Mutating a nanobody against the FUB1 carrier domain

The starting design was a nanobody (VHH) directed at the carrier domain of the reducing polyketide synthase FUB1 from Gibberella moniliformis. All structures and outcomes came from computed models of the complex, and none was measured.

Target sequence: EVYEIVLQQLLEGVSKIIKADVEDMDSRKSLPALGIDSLVAIEIRTWLLKEFQADLSVFDIVSNDPLTGFAKKVMAKS

Starting nanobody: QVQLVESGGGLVQAGGSLRLSCAASGFTISDKTNHWYRQAPGKEREWVAAIIGIGGSIHYADSVKGRFTISRDNAKNTVYLQMNSLKPEDTAVYYCNVFEVASSGKIRNYWGQGTQVTVSA

Modelled complex:
């Protein structure tokens, strides 16, 4: 339940940061597979802390977790 | 062709009520997550309410609990937001959203055009 709300909000926020349409993002791909570099990863980290109170490291953000699994990690750290 | 059309917005005095509708065409909403969002001028978009999947579990933002009611009529393929005890701070463009992640991993994330709600003091 909460997962589906968090996943939608996460995808919307990430899409704004990387300037992509949510519909072009494949939920089975990782953030690096979407083309995230280290500078963008820092921006995503800052945004996650601000909006979800989720304290993820840059290492967590550049991991190969699919977006669906990444959303679970965000929920666990919020 | 997929389409979401909001209606029911307007100008209302504080304390009043409005009922928003979101009519969907081109796909079925009953097994998807249905959201209402709002965006006031100069502010970030704010989540308001959701009705989730076939089970229809319902969730609200704290700012609207007890005043707003989300519902869904599956036969009409329509989501509603009943807004009571309206306040000037509820003034915003209200958007409906339908969200689904298919088993293939494909993301379906549809937005309506929005309907303006203005609450005067």
């Amino acid at each position: 339940e909460v997962y589906e709300i968090v996943l939608q909000q996460l995808l919307e926020g990430v899409s704004k940061i990387i300037k992509a349409d949510v519909e072009d993002m494949d939920s089975r791909k990782s953030l690096p597979a979407l083309g995230i570099d280290s500078l963008v990863a820092i921006e995503i980290r800052t945004w996650l802390l601000k909006e979800f109170q989720a304290d993820l490291s840059v290492f967590d953000i550049v991991s190969n977790d699919p977006l669906t699994g990444f959303a679970k990690k965000v929920m666990a750290k919020s | 062709q997929v389409q979401l059309v909001e209606s029911g917005g307007g100008l209302v005095q504080a304390g009043g009520s409005l009922r928003l509708s979101c009519a969907a065409s081109g796909f079925t909403i009953s097994d998807k997550t249905n959201h209402w969002y709002r965006q006031a001028p100069g502010k970030e978009r704010e989540w308001v309410a959701a009705i989730i999947g076939i089970g229809g579990s319902i969730h609200y933002a704290d700012s609207v609990k007890g005043r707003f009611t989300i519902s869904r009529d599956n036969a009409k393929n329509t989501v509603y937001l009943q807004m009571n005890s309206l306040k000037p701070e509820d003034t915003a463009v209200y958007y409906c959203n339908v969200f689904e992640v298919a088993s293939s991993g494909k993301i379906r994330n549809y937005w309506g055009q929005g309907t303006q709600v203005t609450v005067s003091a």

Numbering is sequential along each chain rather than by an antibody scheme, and residues belong to the nanobody unless marked as the target's.

The nanobody lay against the target's first helix. His35, Trp47, Ala50, Ile52 and His59 surrounded target Ile5, while Phe99 of CDR3 rested on target Leu7, Gln8 and Leu11. Tyr37, Asn97 and Asn109 hydrogen-bonded to target Gln8, and target Glu12 accepted hydrogen bonds from Asn109 and Trp111 and formed a salt bridge with Arg45. Beside the helix, Ser104 and Gly105 used their backbones to bond to target Arg28 and Ser27 in a loop, with Ile107 lying between loop and helix.

1. The first trial made Gly55Asp in CDR2, and predicted affinity rose. Neither the glycine nor the aspartate kept a steady contact with the target, although nearby Ile52 came to touch target Val2. The contacts offered no direct explanation for the gain. This variant became the parent sequence, the best design so far and the basis for the next comparison.

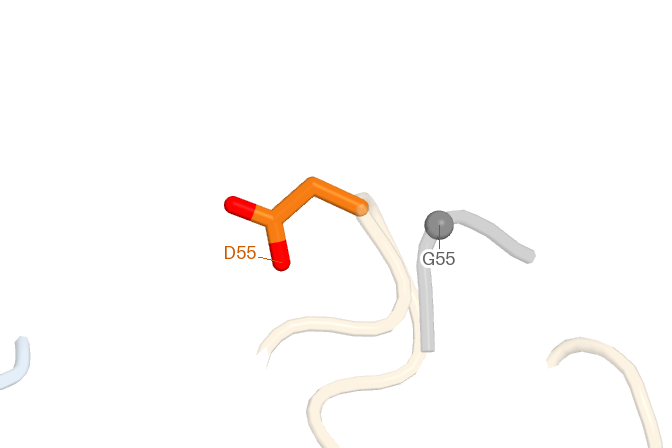
Gly55Asp is shown with the old residue in gray and the new in orange; target residues, blue in the close-ups, are too distant to appear here. Each close-up shows one of several predicted models, with close polar atoms joined by dashes; the discussion ignores those that don't recur across predictions.

2. Ile54Ser and Val101Asn together gave a higher predicted affinity. Ile54 had leaned on target Glu4, whereas serine hydrogen-bonded to it, a hydroxyl being a natural partner for a carboxylate. In CDR3, Val101 had only grazed target Leu7 and Ser27, but asparagine packed against the first and hydrogen-bonded to the second. Asp55 also reached the backbone of target Glu1, while Asn97 lost its bond to target Gln8. Either mutation could have been responsible, and both were kept.

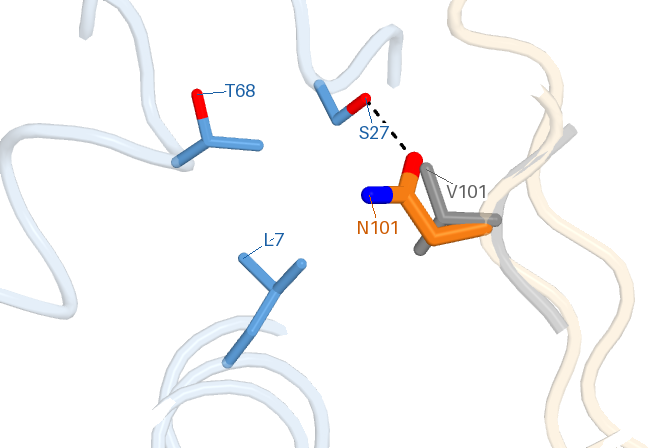
Val101Asn is shown with target Leu7, Ser27 and Thr68.

3. With Thr33Tyr in CDR1 and Ile52Lys in CDR2, predicted affinity fell sharply. Tyrosine lay against target Glu4 without the hydrogen bond that threonine had made. Ile52 had covered target Glu1, Glu4 and Ile5, but lysine, despite its complementary charge, only brushed target Glu1. His35, Ala50 and Ser54 lost contacts too, suggesting that the longer side chains fitted poorly at this end of the helix. The pair was discarded.

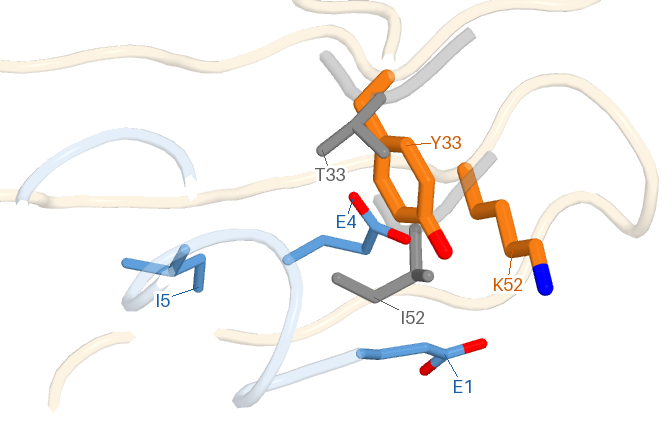
Ile52Lys and Thr33Tyr appear beside target Glu1, Glu4 and Ile5.

4. The reversion Asp55Gly, combined with Asn109Leu in CDR3, was computed to be unfavorable. Glycine gave up the bond to the backbone of target Glu1. Leucine kept the contact with target Val22 and the backbone bond to target Glu23, but could only touch target Gln8 and Glu12, where the asparagine amide had formed hydrogen bonds. Tyr37 also parted from target Gln8. Lost polar contacts at either site may have mattered, and the parent sequence stood.

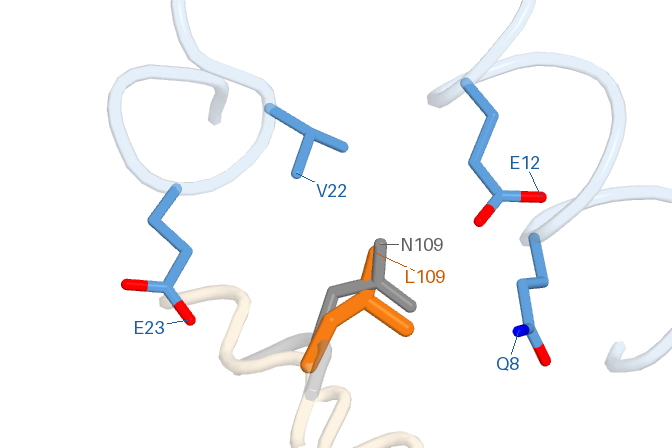
Asn109Leu is drawn among target Gln8, Glu12, Val22 and Glu23.

5. Gly105Tyr and Arg108Ser, both in CDR3, made the nanobody much less likely to bind, by the model. Gly105 had bonded backbone to backbone with target Ser27, while Arg108 had scarcely reached target Glu23. The variant could not be placed reliably, so its contacts were unknown. An aromatic ring may have crowded the close approach of the two loops, though the trial did not separate the mutations. Neither was retained.

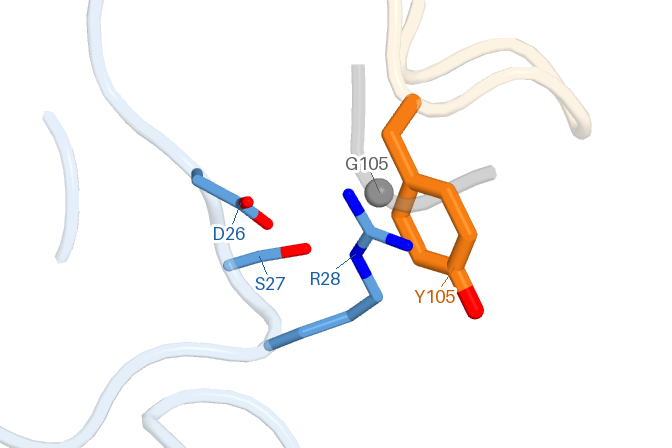
Gly105Tyr is shown with target Asp26, Ser27 and Arg28.

6. The variant carrying Asn97Leu and Ile107Glu was expected to be a far weaker binder. Asn97 had been at the margin of target Gln8, whereas Ile107 had nestled against target Leu11, Val22 and Glu23. No dependable arrangement of the new complex emerged. A carboxylate would probably be ill suited to a largely nonpolar patch edged by another glutamate, although Leu97 may have contributed. Both mutations were dropped.

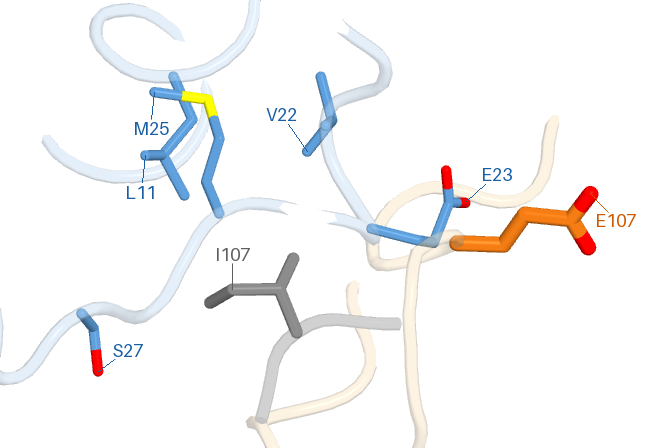
Ile107Glu, laid onto the earlier design's pose, appears with target Leu11, Val22, Glu23, Met25 and Ser27.

7. Asn101Tyr alone lowered predicted affinity. The ring spread over target Tyr3, Leu7 and Thr68, but the asparagine's hydrogen bond to target Ser27 was gone. Farther away, Arg45 lost its salt bridge with target Glu12, and Asp55 its bond to target Glu1. Making room for the ring may have shifted the nanobody enough to outweigh the added packing. Asn101 stayed.

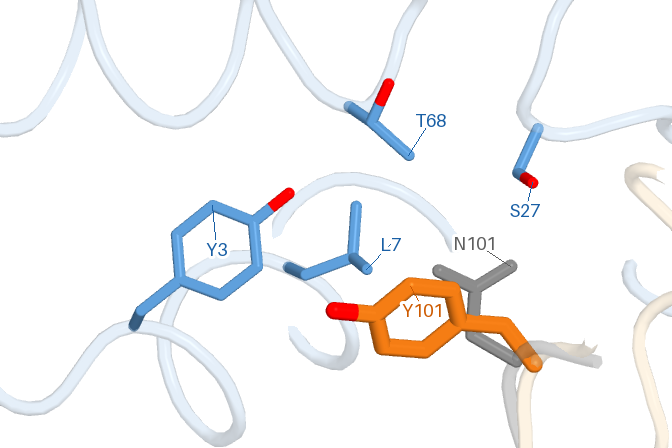
Asn101Tyr is drawn with target Tyr3, Leu7, Ser27 and Thr68.

8. Ser54Gly and Ser104Arg were computed to be strongly unfavorable. Ser54 had hydrogen-bonded to target Glu4, and the backbone of Ser104 to target Arg28. The model found no trustworthy placement for the variant. Glycine removed a bonding hydroxyl, and arginine plausibly brought a repelling charge close to target Arg28, but their shares could not be told apart. The parent sequence was unchanged.

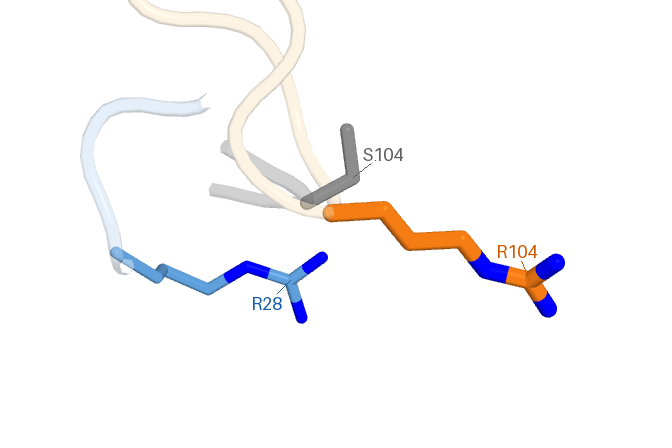
Ser104Arg appears next to target Arg28.

9. Asn101Ala left predicted affinity about the same. Alanine made only glancing contact with target Leu7 and Ser27, giving up the asparagine's packing and hydrogen bond. Elsewhere, Asn97 and Gly105 gained hydrogen bonds while Thr33 and Asp55 lost theirs. The side-chain bond to target Ser27 therefore seemed dispensable, which pointed to bulk as the likelier trouble with tyrosine. With nothing gained, the parent sequence kept asparagine.

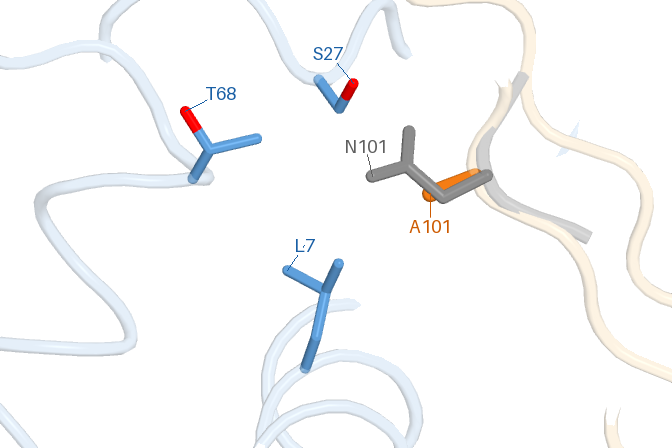
Asn101Ala is shown with target Leu7, Ser27 and Thr68.

10. His35Ala in CDR1 made the nanobody more likely to bind, by the model. Histidine had pressed against target Ile5, which alanine hardly reached. However, Tyr37 gained a hydrogen bond to target Gln9, the backbone of Gly53 bonded to target Glu4, and Ile52 met target Val2. Removing the imidazole may have let the helix settle more comfortably, even though the Arg45 salt bridge with target Glu12 was lost. The mutation was carried forward.

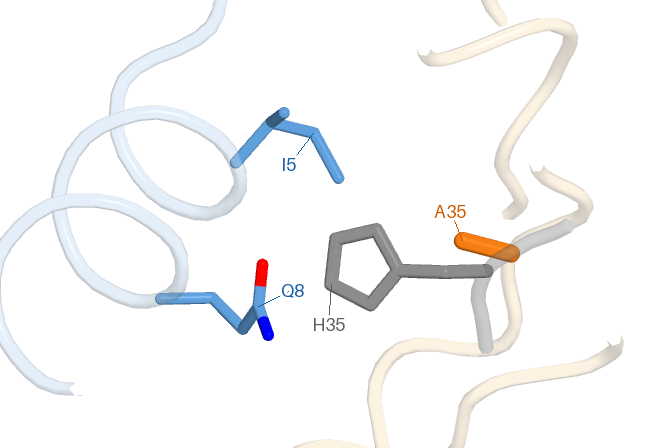
His35Ala is drawn beside target Ile5 and Gln8.

11. With Asn101Leu, predicted affinity was lower. Leucine touched both target Leu7 and Ser27 but had no amide to bond with the serine, and Thr33 and Gly53 lost their bonds to target Glu4. Because alanine had been tolerated, the missing amide was an unlikely explanation by itself. A bulkier nonpolar group more probably disturbed the fit, and the mutation was set aside.

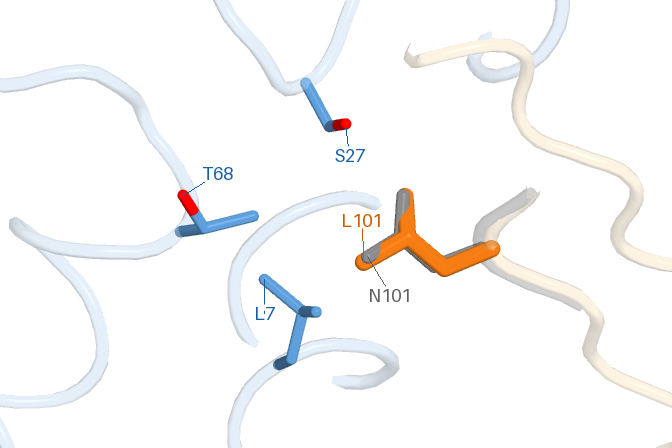
Asn101Leu appears with target Leu7, Ser27 and Thr68.

12. Gly105Leu caused a large fall in predicted affinity. The glycine's backbone bond to target Ser27 disappeared, as did that of neighboring Ser104 to target Arg28, and leucine merely skimmed that arginine. New contacts elsewhere, including a salt bridge from Glu44 to target Lys50, did not compensate. Glycine, with no side chain and unusual backbone freedom, apparently allowed the two loops to meet, and it was retained.

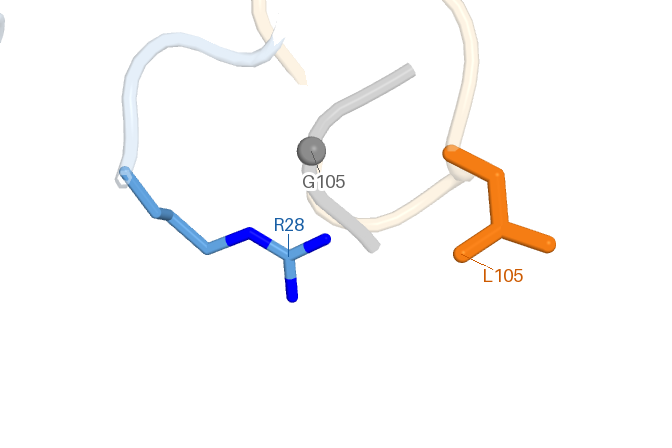
Gly105Leu is shown near target Arg28, with the old nanobody laid onto the new pose.

13. Thr33Val and Ser57Asn produced what was expected to be a stronger binder. Valine, similar to threonine in shape, replaced a hydrogen bond to target Glu4 with simple packing. Position 57 in CDR2 had no lasting target contact before or after. Asn109 regained a bond to target Glu12, while Gly53 and Ser54 lost theirs to target Glu4. These changes did not readily account for the improvement. Both mutations entered the parent sequence.

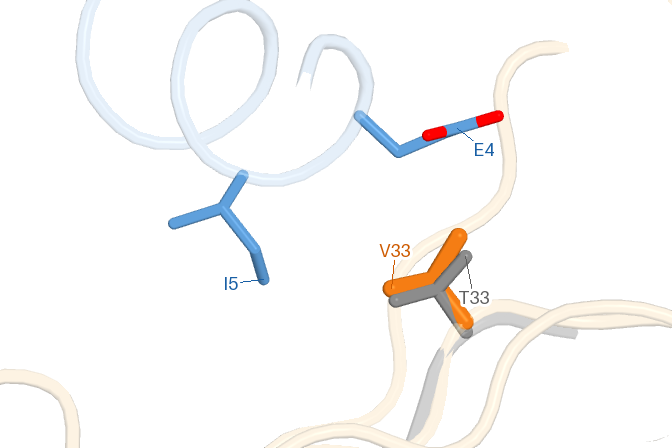
Thr33Val is drawn with target Glu4 and Ile5.

14. After Phe99Leu, predicted affinity was far lower. The phenyl ring had spanned target Leu7, Gln8 and Leu11 at the center of the interface, and with leucine the model could no longer seat the nanobody with confidence. Nonpolar character alone seemed insufficient, presumably because the broad, flat ring covered more of the helix. Phe99 was kept.

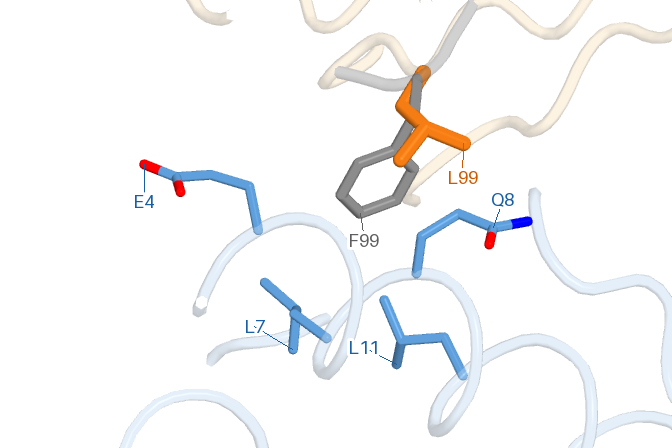
Phe99Leu, laid onto the earlier design's pose, appears with target Glu4, Leu7, Gln8 and Leu11.

15. Asn101Leu together with Gly105His was computed to be highly unfavorable. Leu101 touched target Ser27 without bonding to it and no longer rested on target Leu7. His105 lay against target Arg28, and the backbone bonds from positions 104 and 105 were again lost. Leu101 had already been detrimental alone, but the echo of trial 12 suggested that histidine also held the loops apart. The pair was rejected.

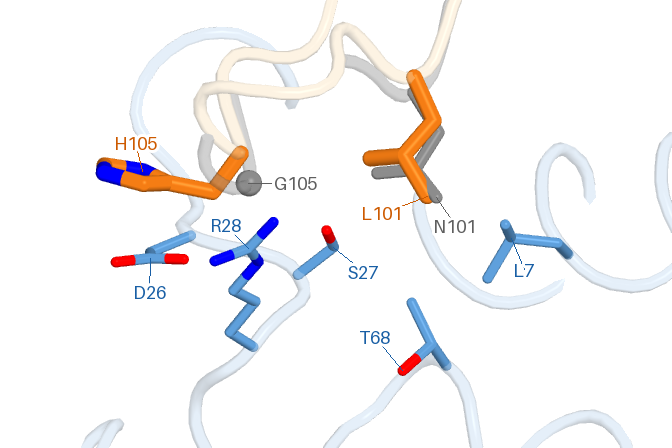
Gly105His and Asn101Leu are shown with target Leu7, Asp26, Ser27, Arg28 and Thr68.

16. Ala102Arg and Asn109Leu made binding less likely, by the model. Neither residue at position 102 engaged the target steadily. Leu109 once more exchanged hydrogen bonds to target Gln8 and Glu12 for packing, and Tyr37 lost its bond to target Gln9. The agreement with trial 4 implicated the lost amide, although Asn109Leu was never tested alone. The parent sequence stood.

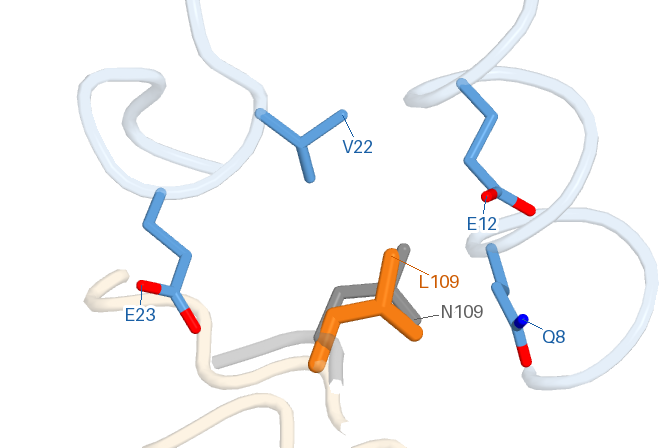
Asn109Leu appears among target Gln8, Glu12, Val22 and Glu23.

The best design was that of trial 13, which carried Thr33Val, His35Ala, Ile54Ser, Gly55Asp, Ser57Asn and Val101Asn. Its interface was modelled with confidence, and its predicted affinity was far higher than that of the starting design.

Final nanobody: QVQLVESGGGLVQAGGSLRLSCAASGFTISDKVNAWYRQAPGKEREWVAAIIGSDGNIHYADSVKGRFTISRDNAKNTVYLQMNSLKPEDTAVYYCNVFENASSGKIRNYWGQGTQVTVSA

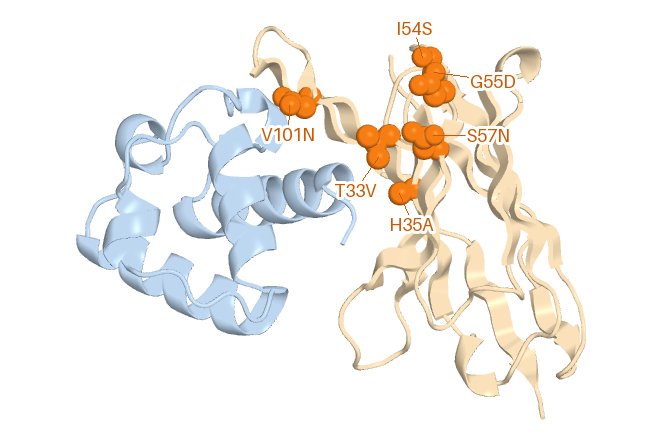
The whole final complex is shown with the target in pale blue, the nanobody in pale orange and the side chains that differ from the start as orange spheres.

For this target, the predictions favored an aromatic ring at position 99 over target Leu7, Gln8 and Leu11, and glycine at 105, where CDR3 met target Ser27 and Arg28 through its backbone. Paired mutations suggested, less firmly, a nonpolar side chain at 107 against target Leu11 and Val22, and an amide at 109 to join Tyr37 and Trp111 in bonding to target Gln8 and Glu12. Near target Glu4 and Ile5, alanine was preferred to histidine at 35, and the best design used Val33, Trp47, Ala50 and Ile52 for packing. Aspartate was favored over glycine at 55 for no evident reason, and position 101 accepted asparagine or alanine. The predictions weighed against leucine at 99 and bulky side chains at 101 or 105 and, on paired evidence only, against tyrosine at 33 and charged residues at 52, 104 or 107.